# Nanobody swaps against a Niabella acylphosphatase-like domain-containing protein

The target was an acylphosphatase-like domain-containing protein from Niabella.

Target sequence: MITIEISIKGAPVHAAILEQLEQKARELSITGTLTRNSDGTSVLLSSGTEADVTNYVNWFENLSRQQGFRPEVKNIAFKAFYKFSVS

Starting nanobody, numbered sequentially along the chain: QVQLQESGGGLVQAGGSLRLSCAASGRTFLLFNMGWFRKAPGKEREFVAAISRSGGSTYYADSVKGRFAFSRDNAKNTVYLQMNSLKPEDTAVYYCVADLGFWLDGLRRSDNSYWGQGTQVTVSS

Computed backbone of the complex, before any changes:
Amino acid sequence: MITIEISIKGAPVHAAILEQLEQKARELSITGTLTRNSDGTSVLLSSGTEADVTNYVNWFENLSRQQGFRPEVKNIAFKAFYKFSVS
Amino acid sequence: QVQLQESGGGLVQAGGSLRLSCAASGRTFLLFNMGWFRKAPGKEREFVAAISRSGGSTYYADSVKGRFAFSRDNAKNTVYLQMNSLKPEDTAVYYCVADLGFWLDGLRRSDNSYWGQGTQVTVSS
């Protein structure tokens, strides 16, 4: 089990994109959070098996190209979540 | 954390071939884009090749296109650089690099780049 932190800059995460993030997380058994900050940035925490998180990150990389996001990725200490949540 | 160990360097005649290997230790190999850089005496470190974390995309510096082939074996946590038609100007220390960032043209935007110690390649005329 691993956790990846992605800081999202460049463009806001609109409701339609939020739905895609949640749907894909559910499909890949990803738990975590998406937190939208007041400065316009967002932080996506994704936890799961190494294989599942890798698939989610690859999918998110393609989405980022379409949306104009400028993501920054960190491998962080594992964090357990019950589900994927948005705040 | 990932630790990288290069191997397969050595002395070879011009026109010859070498295969470099880079073995990764650590639990997050699948998440890394992998690359090769090289440093020749009196020159700045230069990009050679990169392979995406999925293995689906490879990228090469113009100076090595058509001669070098980059591949990854995720089951062995290892990447390979097949170097054919070697020229004296390919002489350098070759470094394996792992990066978590979202990039297509090199490993330049992330504080999470991990570098090996390098392996010497010497091409004699």

All structures and effects on binding described here came from computation, and none was measured.

## CDR1 and CDR3 at the target's helical surface

The Leu30→Trp mutant was predicted to bind the target worse than the starting design. In the binder's CDR1, Leu30 had rested against target Glu50 and made a backbone hydrogen bond to it. With tryptophan, the binder could not be placed reliably, so a poor fit for the bulky ring was only a guess. The starting design stayed as the parent, the best design so far and the base for the next swap.

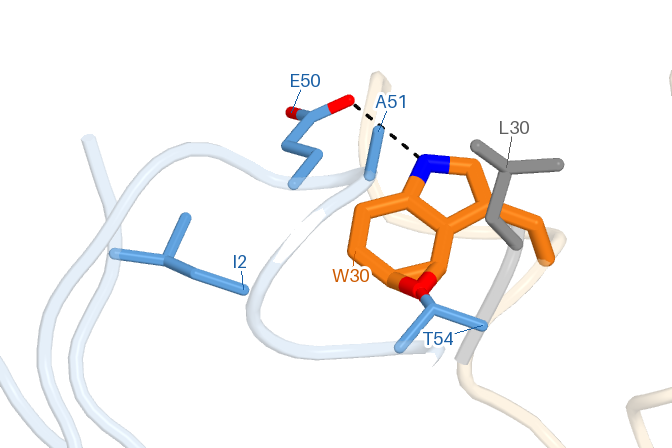
Leu30→Trp near target Ile2, Glu50, Ala51 and Thr54, with the old side chain gray, the new one orange and target residues blue. In every panel, a dashed line is a polar contact in that particular model; the description keeps to bonds found in a majority of the models.

As a result of Leu31→Gly/Leu104→Phe, predicted affinity decreased. Leu31 in CDR1 had packed against target Ile2, Ile4, Val53 and Thr54, and Leu104 in CDR3 against target Arg65. The mutant gave no dependable bound structure. Glycine may have left a hydrophobic patch uncovered, but neither swap was tested alone, and both were dropped.

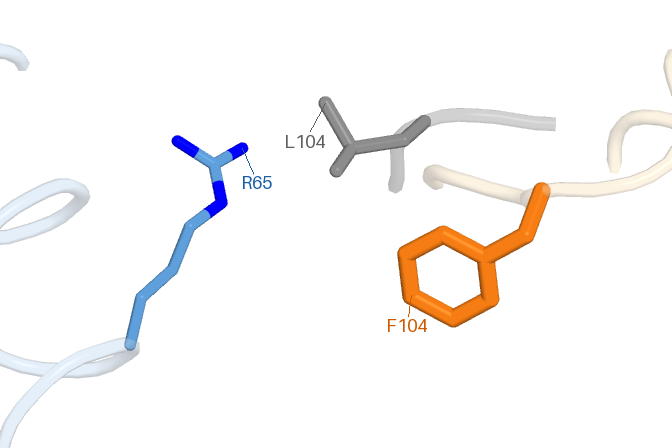
Leu104→Phe beside target Arg65, with the mutant laid onto the parent's pose.

Per the model, Trp103→Tyr in CDR3 enhanced recognition of the target. Tryptophan had only grazed target Glu61. Tyr103 packed against target Glu61, Arg65 and Pro71, made a backbone hydrogen bond to Glu61 and bonded to the backbone of Arg65. The smaller, hydroxyl-bearing ring apparently suited this helix end, although several other CDR3 contacts were lost. This mutant became the parent.

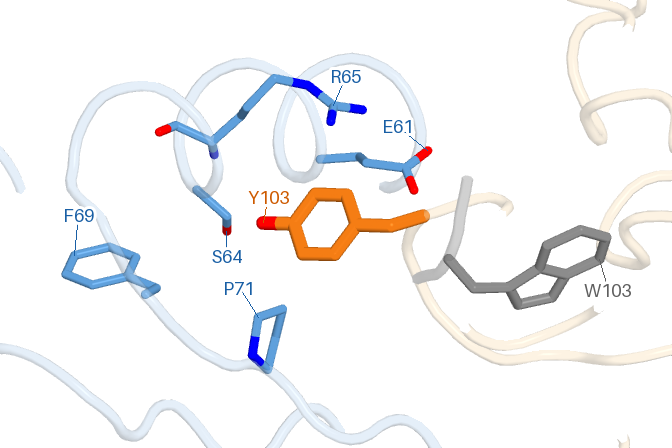
Trp103→Tyr with target Glu61, Ser64, Arg65, Phe69 and Pro71.

The Asn112→Trp mutant was expected to gain affinity for the target. Neither residue at this CDR3 position touched the target consistently, so direct contacts did not explain the gain. The effect may have been indirect: binder Arg27 gained a hydrogen bond to the backbone of target Met1, and binder Leu100 regained its packing against target Val73. The swap was kept.

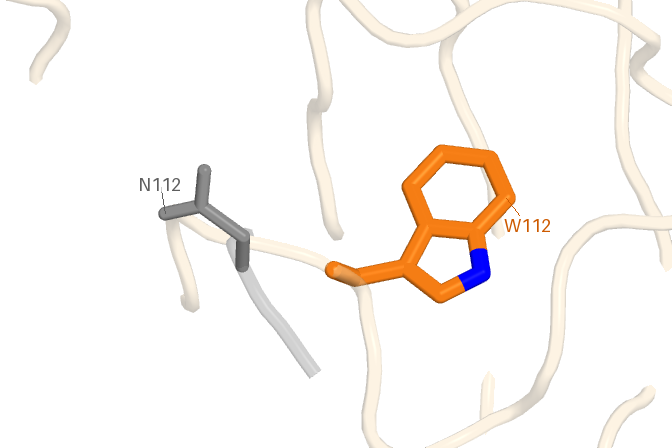
Asn112→Trp, with no target residue close enough to be drawn.

After Asp105→Val in CDR3, modelled binding deteriorated sharply. Asp105 had formed a salt bridge with target Arg65, whereas valine found no lasting partner, and binder Thr28 lost its backbone hydrogen bond to target Glu50. A negative charge beside that arginine seemed important, and Asp105 stayed.

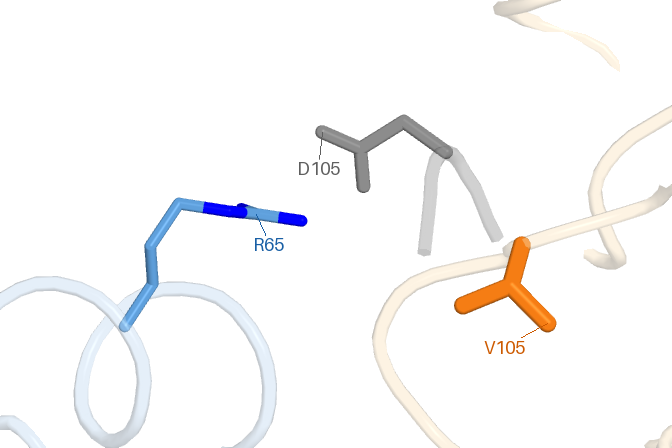
Asp105→Val beside target Arg65.

## The region around target Glu61 and the strand contacts of CDR1

Set against the parent, the Arg53→Ser mutant was a much weaker predicted binder. Arg53 in CDR2 had lain against target Val57 and Asn58 and formed a salt bridge with Glu61. The mutant's placement was too uncertain to read contacts from, but a short, neutral serine presumably supplied neither the reach nor the charge. The swap was discarded.

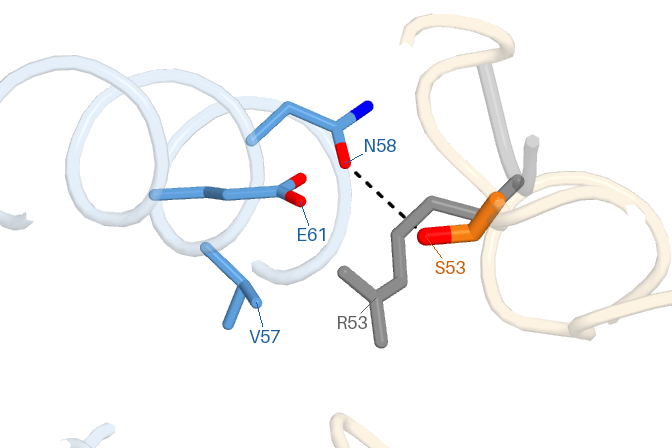
Arg53→Ser with target Val57, Asn58 and Glu61.

The Thr28→Ile mutant was computed to bind the target better. Thr28 in CDR1 had touched target Ile2 and made a backbone hydrogen bond to Glu50. Isoleucine gave up that bond but packed against both Ile2 and Asn75 on the target's strands, while binder Phe102 gained contact with target Ser64. A larger nonpolar side chain probably covered the strands more fully. Ile28 was carried forward.

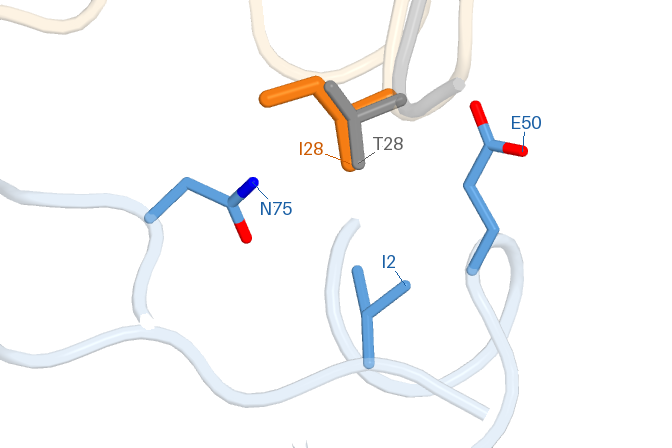
Thr28→Ile with target Ile2, Glu50 and Asn75.

With Arg53→His in CDR2, predicted affinity fell steeply. Histidine hydrogen-bonded to target Asn58 and Glu61, but the salt bridge to Glu61 was gone, and CDR1 lost some contact with target Glu50. Histidine is mostly uncharged at neutral pH, so this result, like that for serine, suggested a need for a long, positive side chain. The parent kept Arg53.

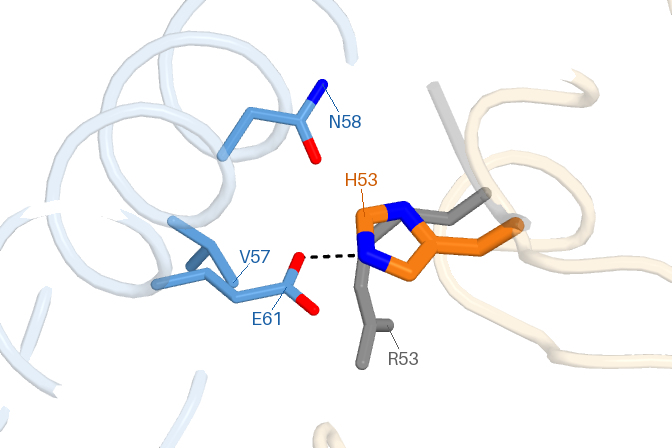
Arg53→His with target Val57, Asn58 and Glu61.

According to the model, Tyr103→Asn in CDR3 impaired recognition of the target. In this parent, Tyr103 packed against target Glu61, Ser64, Arg65 and Pro71 and hydrogen-bonded to the backbones of Ser64, Arg65 and Phe69. Asn103 made only backbone hydrogen bonds to target Glu61 and Arg65. New contacts from binder Leu104 and Asp105 to target Arg70 apparently did not make up for the ring, and tyrosine stayed.

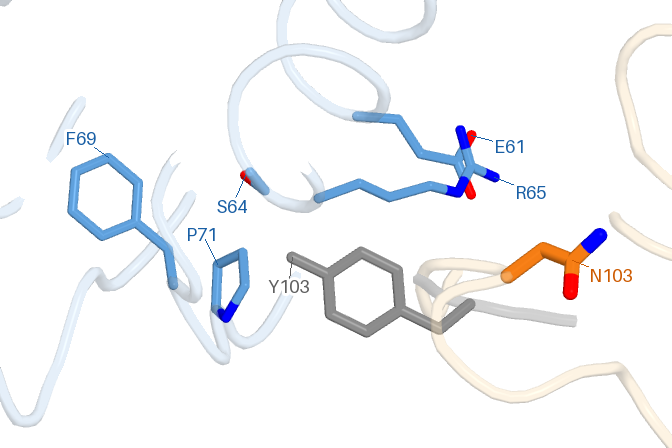
Tyr103→Asn with target Glu61, Ser64, Arg65, Phe69 and Pro71.

The Ile28→Leu mutant was expected to keep roughly the parent's affinity. Leucine met the same target residues, Ile2 and Asn75, although its CDR1 neighbours Arg27 and Phe29 lost hydrogen bonds to the target. The site seemed to accept either branching pattern in a nonpolar side chain of this size. With no clear gain, Ile28 was retained.

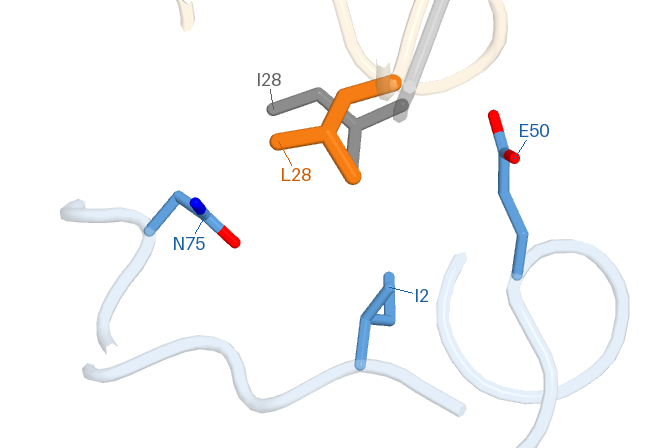
Ile28→Leu with target Ile2, Glu50 and Asn75.

## The leucines of CDR1 and CDR3

Modelled binding deteriorated greatly after Leu100→Tyr. Leu100 in CDR3 had sat against target strand residues Val73 and Lys74, and tyrosine kept only Val73. Binder Phe29 also lost its bond to target Glu50, and binder Phe102 its contact with target Ser64. The larger ring may have disturbed how the loops sat. The parent was unchanged.

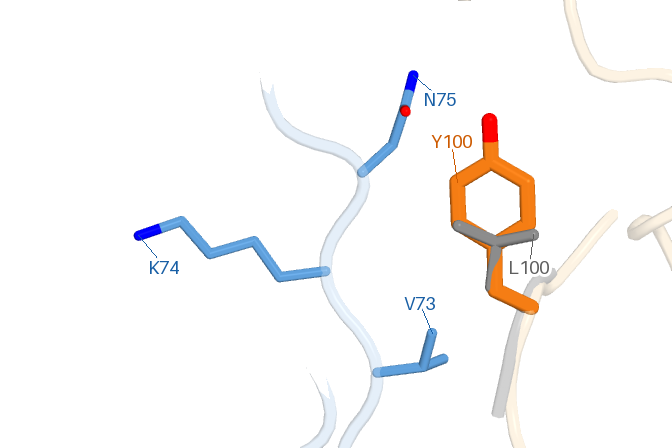
Leu100→Tyr with target Val73, Lys74 and Asn75.

Compared with the parent, the Leu100→Lys mutant was a far weaker binder in the prediction. Lysine made no persistent contact with the target, and several CDR1 contacts disappeared too. A positive charge was plausibly a poor match for the target's nonpolar Val73 and like-charged Lys74. This swap was dropped.

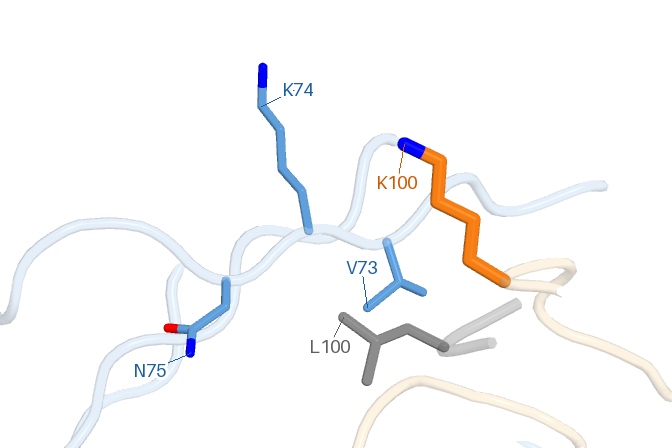
Leu100→Lys with target Val73, Lys74 and Asn75.

The Leu30→Asn mutant was predicted to bind the target much worse. Leu30 in CDR1 had packed against target Glu50 and Thr54, with a backbone hydrogen bond to Glu50. Asparagine merely brushed those two residues, and binder Arg27 and Phe29 lost their hydrogen bonds to the target. Leucine's nonpolar fit probably helped seat this whole stretch of loop, and it was retained.

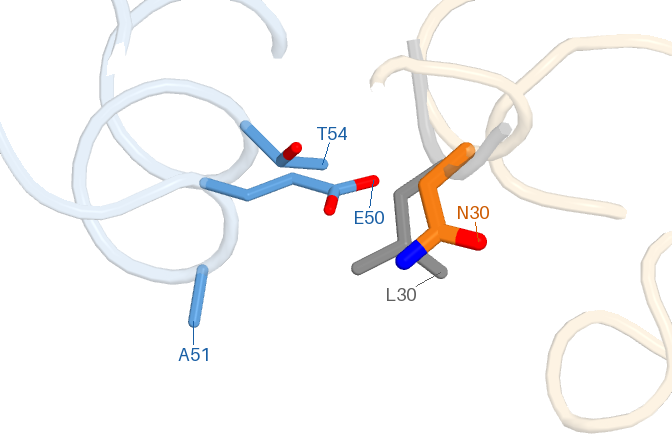
Leu30→Asn with target Glu50, Ala51 and Thr54.

As a result of Leu31→Phe in CDR1, computed affinity dropped sharply. Leucine had contacted target Ile4, Thr54 and Val57, while phenylalanine reached Ile2, Ile4, Val53, Val57 and Ile76. However, binder Ile28 moved from target Ile2 and Asn75 to Ile76, and binder Phe29 lost its bond to target Glu50. The ring seemed to win its wider contact by displacing its neighbours. Leu31 stayed.

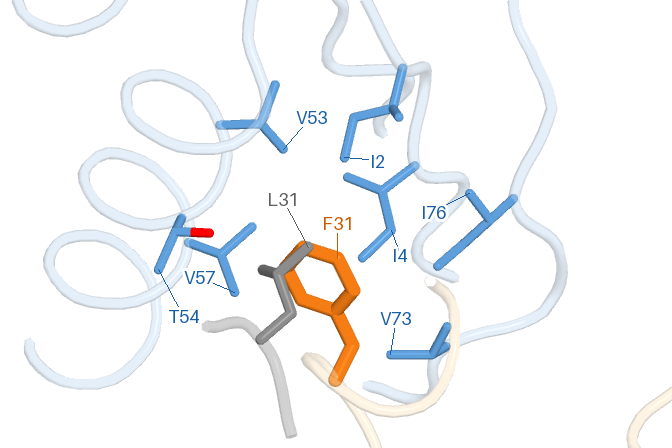
Leu31→Phe with target Ile2, Ile4, Val53, Thr54, Val57, Val73 and Ile76.

Per the model, Leu100→Ile in CDR3 impaired recognition of the target. Isoleucine kept target Val73 and Lys74 and added Asn75, while binder Phe102 traded target Ser64 for Ile6. These contacts did not clearly explain the loss, though branching nearer the backbone may have nudged the loop. The parent kept leucine.

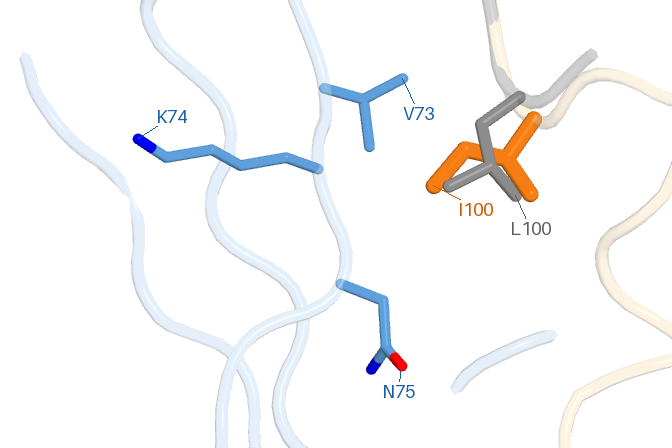
Leu100→Ile with target Val73, Lys74 and Asn75.

## The target's helical surface and adjoining loop

The Tyr103→Leu mutant was expected to lose a great deal of affinity. At this CDR3 position, only the backbone hydrogen bond to target Glu61 survived. Tyrosine's packing and its bonds to target Ser64, Arg65 and Phe69 were gone, suggesting that hydrophobicity alone was not enough here. The swap was discarded.

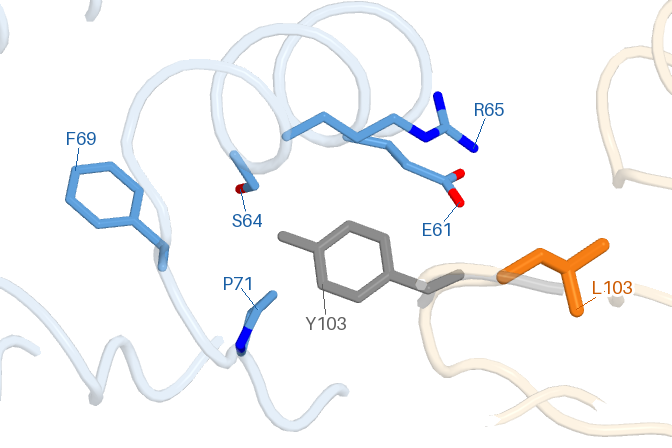
Tyr103→Leu with target Glu61, Ser64, Arg65, Phe69 and Pro71.

After Tyr103→His, predicted binding deteriorated severely. Histidine held none of tyrosine's contacts with the target. Although aromatic and able to hydrogen-bond, it was probably too short to reach the target backbone as tyrosine had. Tyr103 remained in the parent.

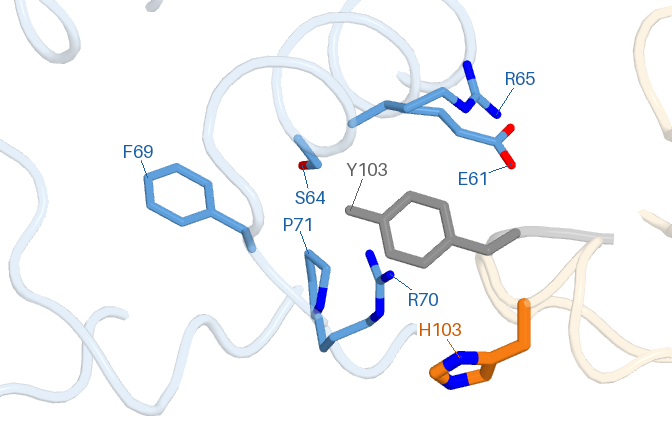
Tyr103→His with target Glu61, Ser64, Arg65, Phe69, Arg70 and Pro71.

The Leu30→Ile/Asp105→Arg mutant, set against the parent, was a much weaker binder in the model. In CDR1, Ile30 kept target Thr54 but lost Glu50. In CDR3, Arg105 had no stable partner, and the salt bridge to target Arg65 was gone. The binder also shifted, with its Ile28 leaving target Ile2 and Asn75. Repulsion between the arginines was plausible, but the effects of the two swaps could not be separated. Neither was kept.

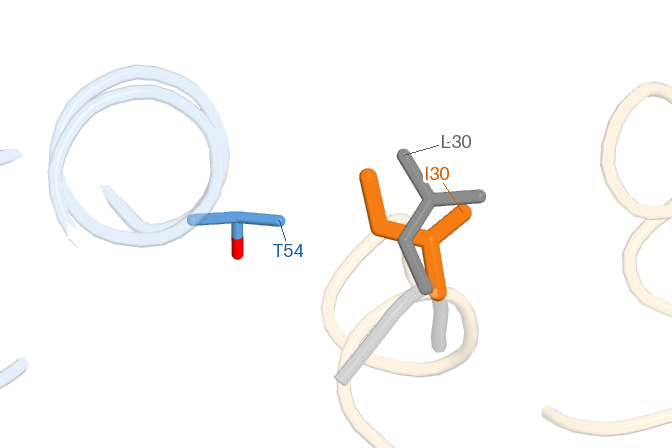
Leu30→Ile beside target Thr54, with the parent laid onto the mutant's pose.

The Gly106→Glu/Ser113→Ala mutant was predicted to bind the target better. Neither CDR3 position had been in regular contact with the target. Glu106 now formed a salt bridge with Arg70 in the target's loop, while Ala113 remained without a partner. The new charge pair offered a reasonable explanation, but neither swap was tested alone, so the gain belonged to the pair. Both were kept.

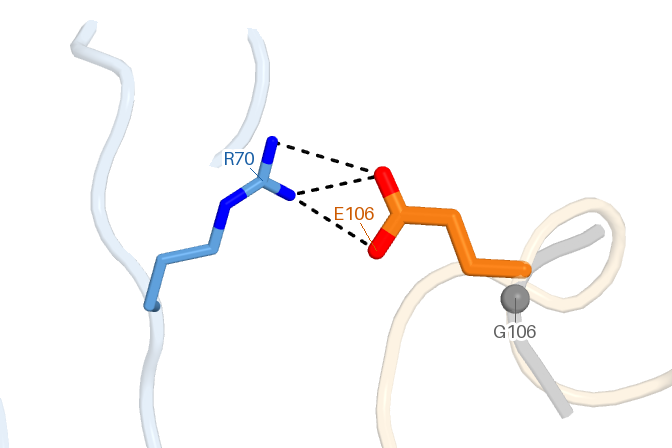
Gly106→Glu beside target Arg70.

## The whole interface

The best design carried Thr28→Ile/Trp103→Tyr/Gly106→Glu/Asn112→Trp/Ser113→Ala. It was predicted to bind far better than the starting nanobody, and its interface was modelled with confidence.

Final sequence: QVQLQESGGGLVQAGGSLRLSCAASGRIFLLFNMGWFRKAPGKEREFVAAISRSGGSTYYADSVKGRFAFSRDNAKNTVYLQMNSLKPEDTAVYYCVADLGFYLDELRRSDWAYWGQGTQVTVSS

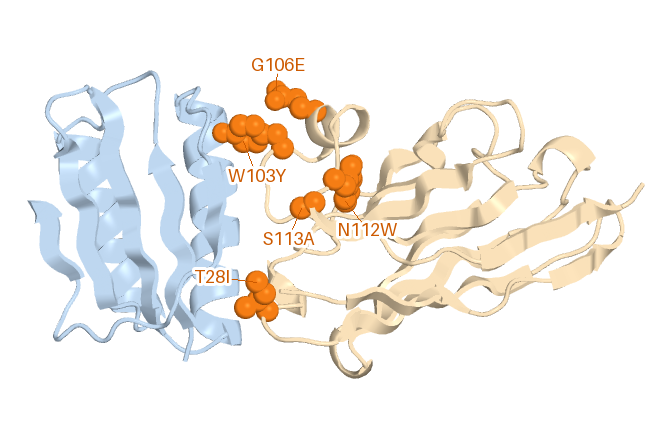
The final complex, with the target pale blue, the binder pale orange and side chains that differ from the start shown as orange spheres.

The predictions favored medium-sized aliphatic side chains against the target's strands and the adjacent helical surface. That meant isoleucine or leucine at binder position 28, facing target Ile2 and Asn75, and leucine at binder positions 30, 31 and 100. Binder Phe102 packed broadly between the target's helix and strand, though it was never swapped.

Around the helix end, the predictions favored complementary charges: binder Arg53 with target Glu61, and binder Asp105 with target Arg65. Binder Glu106 with target Arg70 fitted the same pattern, but was tested only alongside Ala113. At binder position 103 they favored tyrosine, which combined ring packing with hydrogen bonds to the target backbone. Tryptophan was preferred to asparagine at binder position 112, for reasons the contacts left unclear.

The changes to avoid, by these predictions, were removing the charge at binder position 53 or 105, replacing Tyr103, and putting aromatic or polar side chains in place of the leucines at 30, 31 and 100. Even isoleucine at 100 lowered predicted affinity, and, like phenylalanine at 31, it did so while touching more of the target.